Researcher: How can a small helical binder cover a surface that mixes greasy helix faces, exposed loop backbone and charged side chains? The target is a DNA-binding response regulator from Hymenobacter.

Target sequence: MNTPIRLALVEDDPEVRALLHGYLCRQPELSCVLLADSVESFLQQLPDLLQPPQVILLDIHLPGMSGLEALPLLKQRLPEADVVMQTVFDDADRIYRALCAGASGYVLKNTPLEELKAAVLEVYRGGAPMSRAVARKVLAHFKPTPAVQPDLLSEREREVVVAIVDGLSDKQVAARLDLSVETVRTYVKRIYKKLQVGSRTELVSRHARGQL

Starting binder: DEFEEFFERVRFNKETFFRDFFELMRLVERENPDPPGQVDLLLLVYEVMRAFLSGRSDEEVDRLLEELREFTRKYPYYRGLFLYVERFLERNR

In silico complex, binder last:
Amino acid sequence: MNTPIRLALVEDDPEVRALLHGYLCRQPELSCVLLADSVESFLQQLPDLLQPPQVILLDIHLPGMSGLEALPLLKQRLPEADVVMQTVFDDADRIYRALCAGASGYVLKNTPLEELKAAVLEVYRGGAPMSRAVARKVLAHFKPTPAVQPDLLSEREREVVVAIVDGLSDKQVAARLDLSVETVRTYVKRIYKKLQVGSRTELVSRHARGQL
Amino acid sequence: DEFEEFFERVRFNKETFFRDFFELMRLVERENPDPPGQVDLLLLVYEVMRAFLSGRSDEEVDRLLEELREFTRKYPYYRGLFLYVERFLERNR
């Protein structure tokens, strides 16, 4: 009585593609109308369909045109289709760009197949499947690492950090702060331990990113 | 004033919605370091936008928007984000 949801799968790994097809296409709620190993193959097959897919499971990492590059084109060609992005890669920048490009959902490839089916059904019904893990990664992408708590470093330690960031050698830091070189080296060692950094280069880099 | 300046410049376009959202999130974080509820906020906003973009009824979208409003009563520093979503819907429905 209810017409199955027309599903397309775009996945370059033949074993993963066979696994997805073997599970999803046996579900009475779904009908797999297009299987492709690339965006180019998907576009070539699309005109042969009597009816377009309603949901597209799109691997973000594909040979040729990536799933992320394809997403705006698919939304243009199939504006009524919902595109659910899928990947094993934990790339917050790609997740953010997929969100901005109008993906209807985002799931990781390690999502259990039952949950993946549920995501397809949810997106078809107008839902917004996004795991909390994915959401955390998007949010982390747009935050600097929190600055070191204000009282972690003593005032003297902060003065040493500022001098190091200004490019001063240990000897020059000692002169600037009226300390012995040995005392400066003791501060530097303590600072590295407190900030969990291993080198001057790492300290300067974290400061430049607002992570001190 | 940064929120006021932002609202004067923003165009409430579908294409820039999440870029604008994350810009507002950064403004909140500058005044409220490591604010709780960020994950729940993003999930709620995404759900509102998904319901709107998929053509669900105004009643269903408004219900989700009210859930977002209630969430921002619990976390008042997100009220600017709620206002952004509310005005976006007013201009795009």

Modeller: Burying nonpolar groups helps, provided the polar groups buried alongside them find partners. Every structure and outcome here is computed, not measured. We compare each design with the parent, the best binder so far.

Researcher: Is Val39Trp + Ser54Tyr predicted to be favourable or unfavourable?

Modeller: Strongly unfavourable, with no reliable placement. In the binder's third helix, Val39 lies against target Arg132, Arg136 and Leu139, while Ser54 grazes Gly126. Either bulky ring might crowd the interface.

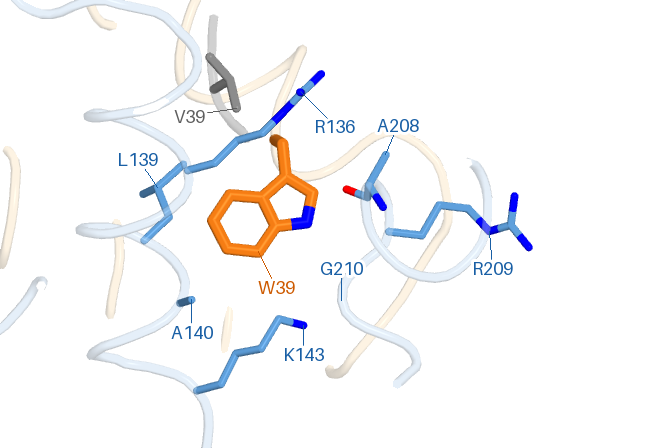
Val39Trp near target Arg136, Leu139 and Lys143, with the old side chain gray, the new one orange and target residues blue. In every panel, a dashed line is a polar contact in that particular model; only those that persist from model to model count as bonds in the text.

Researcher: Does Arg56Phe reduce predicted affinity?

Modeller: Yes, sharply, leaving the binding position uncertain. Arg56, in a binder loop, rests against target Gly126. That exposed backbone may suit a flexible polar chain better than a ring.

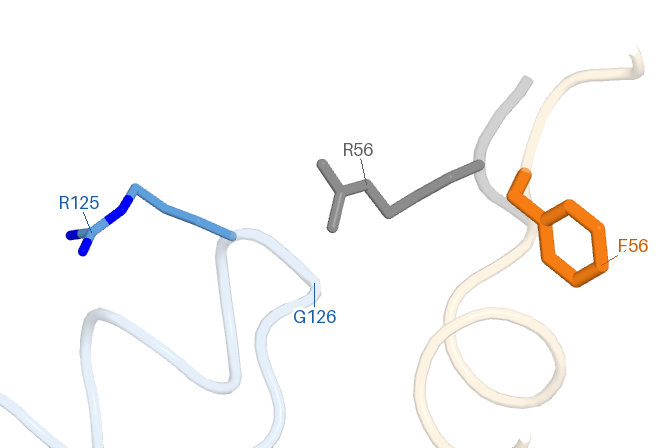
Arg56Phe beside target Arg125 and Gly126.

Researcher: Would Val39Ile + Ala51Glu be a modelled gain or loss?

Modeller: A loss. Isoleucine keeps valine's target partners, while position 51, on the same helix, loses its faint touch with target Gly126. These contacts hardly explain the decline.

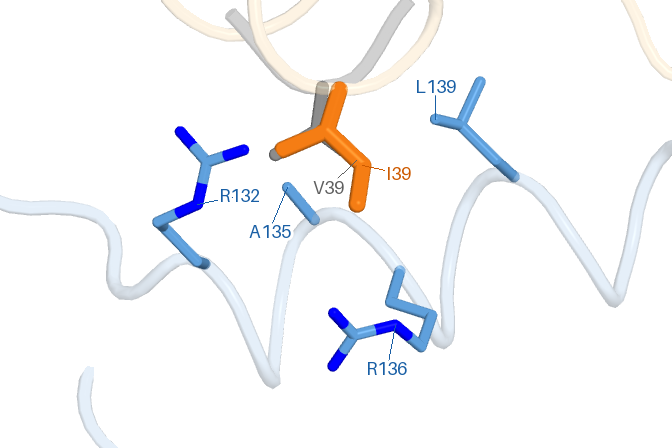
Val39Ile among target Arg132, Ala135, Arg136 and Leu139.

Researcher: Does Arg50Glu impair predicted binding?

Modeller: No, it stays about level, so we keep the parent. Arg50, on the third helix, forms a salt bridge with target Asp82 and hydrogen bonds to the backbone of Ser104, Val123 and Gly127. Glutamate trades all that for contact with Pro129. The pose shifts and binder Arg19 meets target Tyr96, which may compensate.

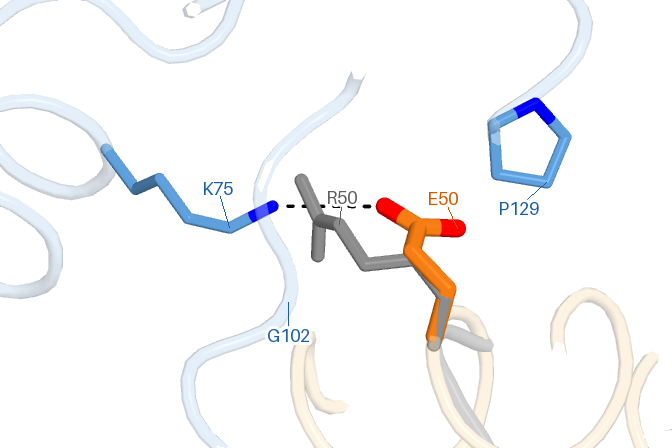
Arg50Glu with target Lys75, Gly102 and Pro129, the old binder overlaid on the new pose.

Researcher: Suppose Val39Met + Tyr46Val were present. Would you expect a poorer binder?

Modeller: Yes, far poorer, with no dependable docking. Tyr46, midway along the third helix, covers target Leu99, Ala128 and Met130 and hydrogen-bonds to the backbone from Ala103 to Gly105. Valine probably leaves a hollow, though methionine at 39 could also contribute.

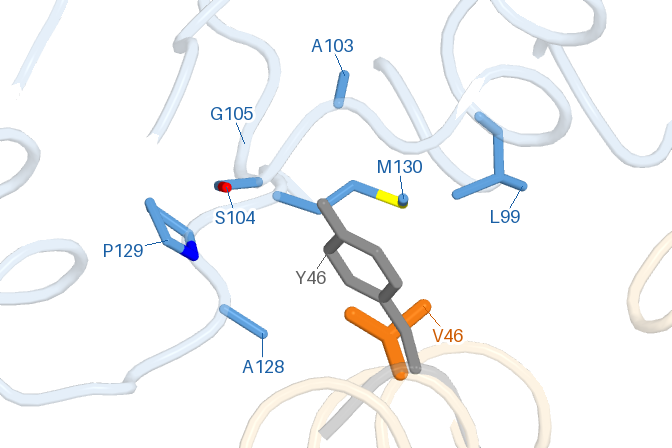
Tyr46Val overlaid on the parent's pose, near target Leu99, Ala128 and Met130.

Researcher: Is Tyr46Phe + Arg50Met favourable in the predictions?

Modeller: Highly unfavourable, and no convincing complex emerges. The pair removes the hydroxyl and guanidinium groups that bond to the target's backbone around Ser104. Losing both may leave that stretch without polar partners.

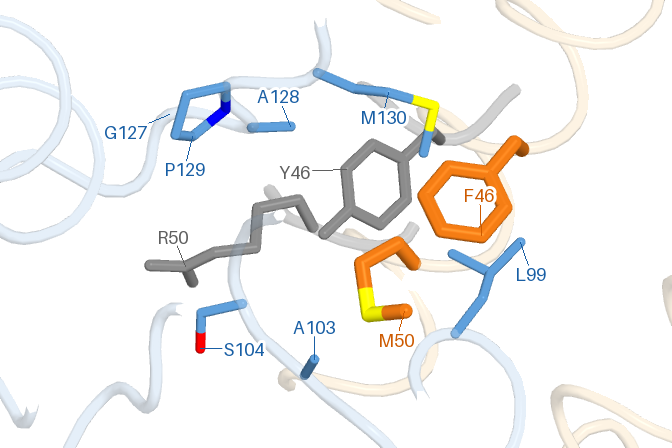
Tyr46Phe + Arg50Met overlaid on the parent's pose, near target Leu99, Ser104 and Gly127.

Researcher: Does Phe18Trp + Tyr46Phe reduce predicted affinity?

Modeller: No, it raises it, and this becomes the parent. On the binder's second helix, the larger Trp18 keeps target Leu99 and adds Cys100. Phe46 gives up tyrosine's hydrogen bonds but retains Leu99, Ala128 and Met130 and nestles against Gly105 and Tyr106. Broader nonpolar contact may explain the gain, though neither mutation can claim it alone.

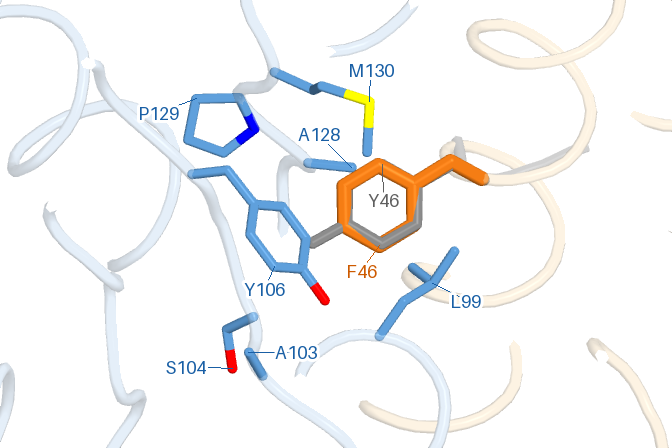
Tyr46Phe among target Leu99, Tyr106, Ala128 and Met130.

Researcher: Would Arg19Lys be a predicted gain or loss?

Modeller: Neither, so the parent stands. Both positive side chains only brush target Tyr96 from the second helix, so little seems at stake.

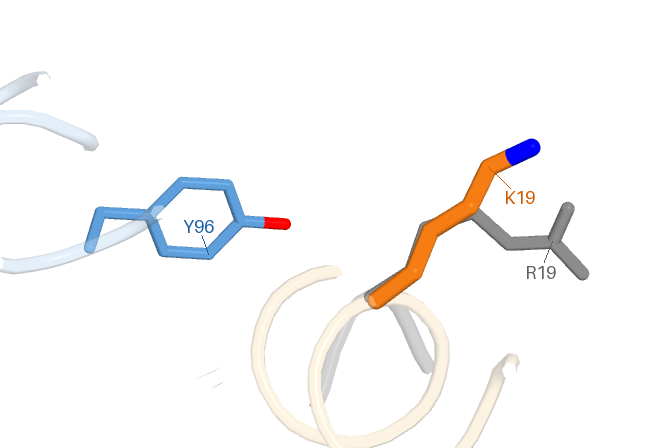
Arg19Lys beside target Tyr96.

Researcher: Does Ala51Ser impair modelled binding?

Modeller: Yes, severely, and the placement becomes unreliable. Ala51 has no consistent target partner in this parent, so contacts offer no explanation. Serine is a weaker helix former, but that is only a possible cause.

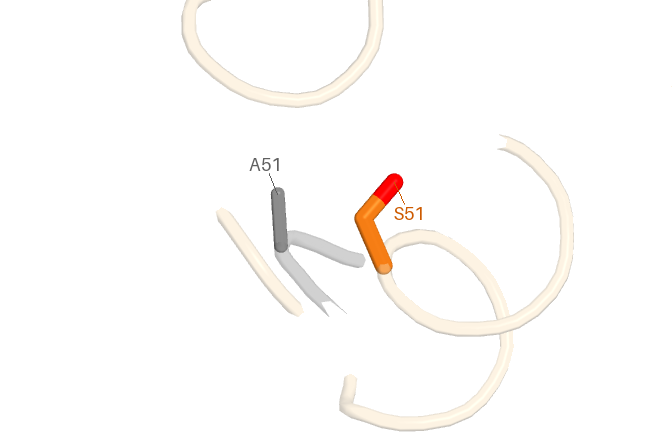
Ala51Ser overlaid on the parent's pose, with no target residue near enough to draw.

Researcher: With Gln38Glu, would you expect a poorer binder?

Modeller: No, about as good, and we retain glutamine. Early in the third helix, both side chains touch target Leu139, and a hydrogen bond to Lys143 becomes a salt bridge. Competition from water may limit that charge pair's value.

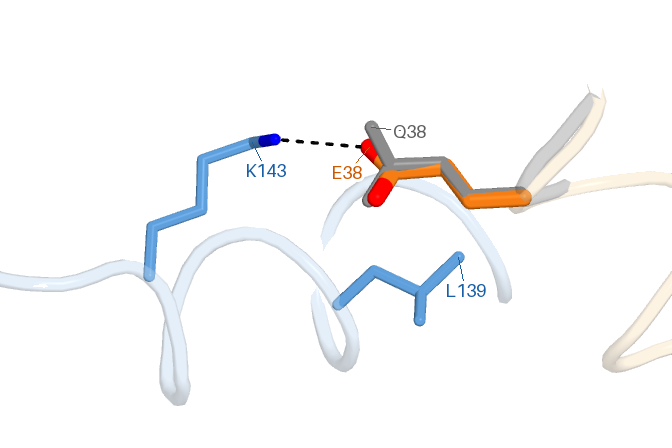
Gln38Glu beside target Leu139 and Lys143.

Researcher: Is Phe22Ile predicted to be favourable or unfavourable?

Modeller: Very unfavourable, with no trustworthy binding arrangement. From the second helix, Phe22 spans target Tyr96, Leu99, Val138 and Phe142. Isoleucine is also greasy, but probably lacks the flat breadth to cover that patch.

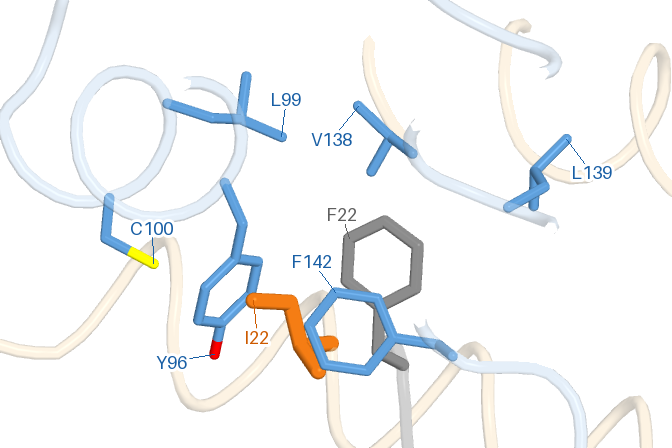
Phe22Ile overlaid on the parent's pose, among target Tyr96, Leu99, Val138 and Phe142.

Researcher: Does Leu43Gln + Phe46Tyr reduce computed affinity?

Modeller: Yes, it does. Leu43, on the third helix, lies against target Met130 and Ala135. Glutamine instead hydrogen-bonds to Arg132 and the Met130 backbone, while Tyr46 regains its backbone bonds. The new bonds may not repay the cost of stripping water from these polar groups.

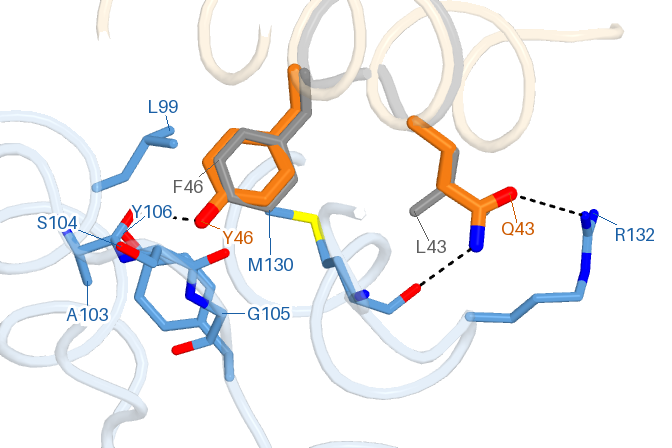
Leu43Gln + Phe46Tyr near target Leu99, Ser104, Met130 and Arg132.

Researcher: Would Arg50Ile be a modelled gain or loss?

Modeller: A large loss, leaving the complex poorly defined. Isoleucine cannot pair with target Asp82 or bond to the Val123 and Gly127 backbone. Glutamate was tolerated in the earlier parent, so the trouble may be a nonpolar group in polar surroundings.

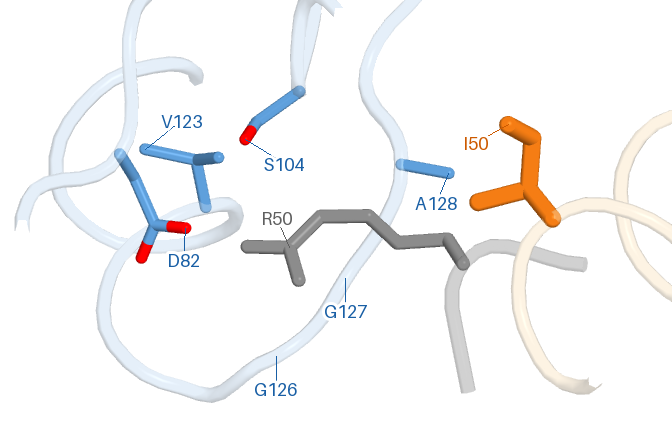
Arg50Ile overlaid on the parent's pose, near target Asp82, Val123 and Gly127.

Researcher: Does Phe22Met + Leu42Ile impair predicted binding?

Modeller: Yes, greatly. Met22 keeps target Phe142 and picks up Leu139, but loses Tyr96, Leu99 and Val138. On the third helix, Ile42 keeps target Leu139 but loses Ala135. Both changes seem to loosen the hydrophobic fit.

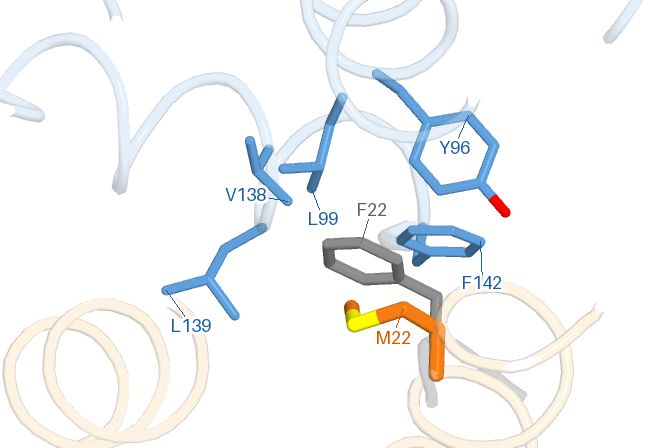
Phe22Met among target Tyr96, Leu99, Val138, Leu139 and Phe142.

Researcher: Suppose Gln38Met + Arg50Leu were present. Would predicted binding be poorer?

Modeller: Yes, much poorer, without a credible placement. Methionine cannot replace glutamine's bond to target Lys143, nor leucine arginine's bridge to Asp82. This fits the other nonpolar substitutions at 50, although either mutation could contribute.

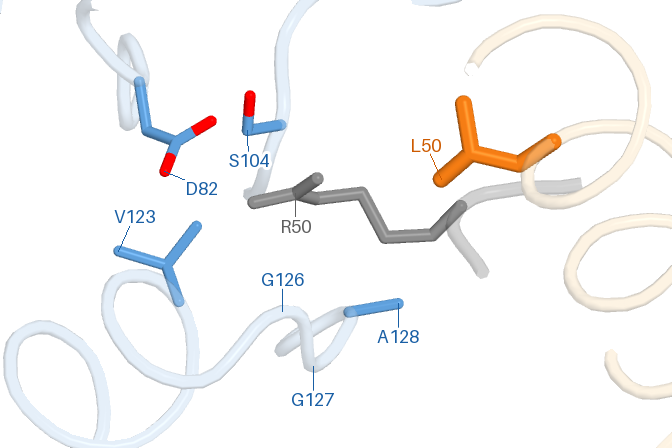
Arg50Leu overlaid on the parent's pose, near target Asp82, Ser104 and Gly127.

Researcher: Is Glu29Tyr favourable in the predictions?

Modeller: Favourable, and it becomes the parent. Glu29, late in the second helix, forms a salt bridge with target Lys143 and touches Pro144. Tyrosine lays its ring against Phe142, Lys143 and Pro144. That coverage plausibly outweighs the lost charge pair, especially as binder Asp34 still pairs with the lysine.

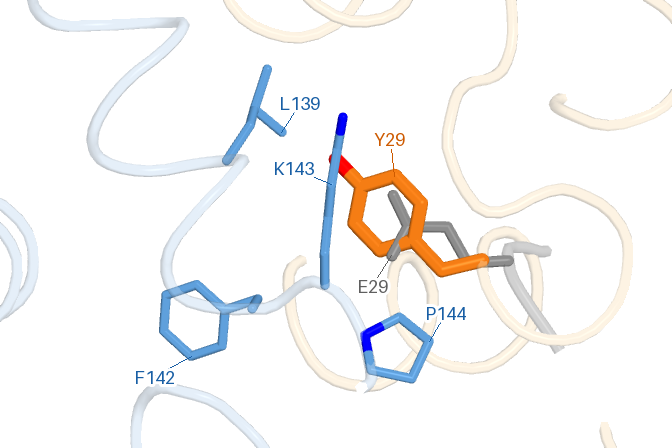
Glu29Tyr beside target Phe142, Lys143 and Pro144.

Researcher: Does Phe46Tyr reduce predicted affinity?

Modeller: Yes, steeply. Tyrosine bonds to the target's Ala128 backbone and still touches Met130, but loses Leu99, Ser104, Gly105 and Tyr106. The pose shifts, breaking the bridges from binder Arg50 to target Asp82 and binder Asp34 to target Lys143. Tyrosine fitted here in earlier designs, so the hydroxyl's cost probably depends on the surrounding binder.

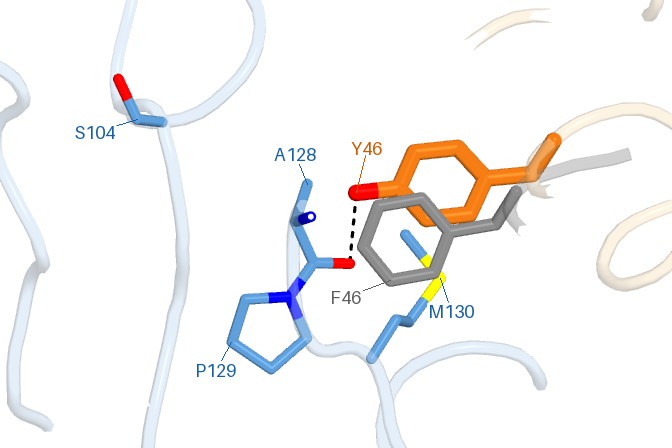
Phe46Tyr with target Ser104, Ala128, Pro129 and Met130, the old binder overlaid on the new pose.

Researcher: Which design ranks best overall?

Modeller: Phe18Trp + Glu29Tyr + Tyr46Phe, predicted to bind far better than the start, with a confidently modelled interface.

Final binder: DEFEEFFERVRFNKETFWRDFFELMRLVYRENPDPPGQVDLLLLVFEVMRAFLSGRSDEEVDRLLEELREFTRKYPYYRGLFLYVERFLERNR

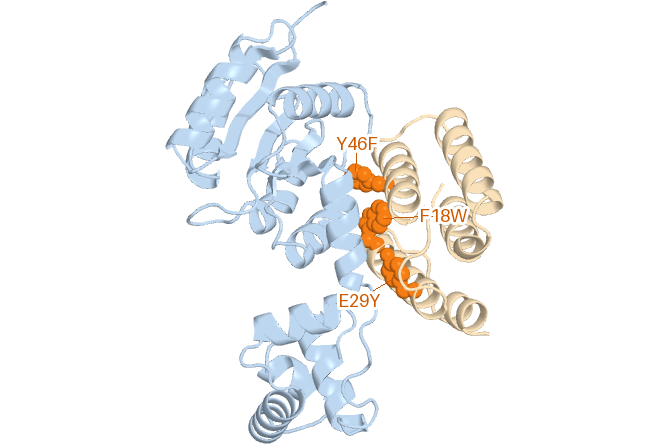
The final complex, with the target pale blue, the binder pale orange and the changed side chains as orange spheres.

Researcher: What does this target want from a binder?

Modeller: The predictions favour aromatic coverage: binder Trp18 and Phe22 over the patch around target Leu99, Phe46 between target Leu99 and Met130, and Tyr29 against target Phe142 to Pro144. They favour retaining binder Val39, Leu42 and Leu43 along the target stretch from Met130 to Leu139, though those positions only changed in paired mutations.

At the polar margins, they favour binder Arg50 facing target Asp82 and nearby backbone, and Arg56 beside target Gly126. Binder Asp34 and Asp40 complement target Lys143 and Arg132, and conservative swaps at binder positions 19 and 38 look neutral.

They argue against nonpolar residues at binder position 50, phenylalanine at 56, serine at 51, losing the ring at 22, and restoring the hydroxyl at 46 in this final binder.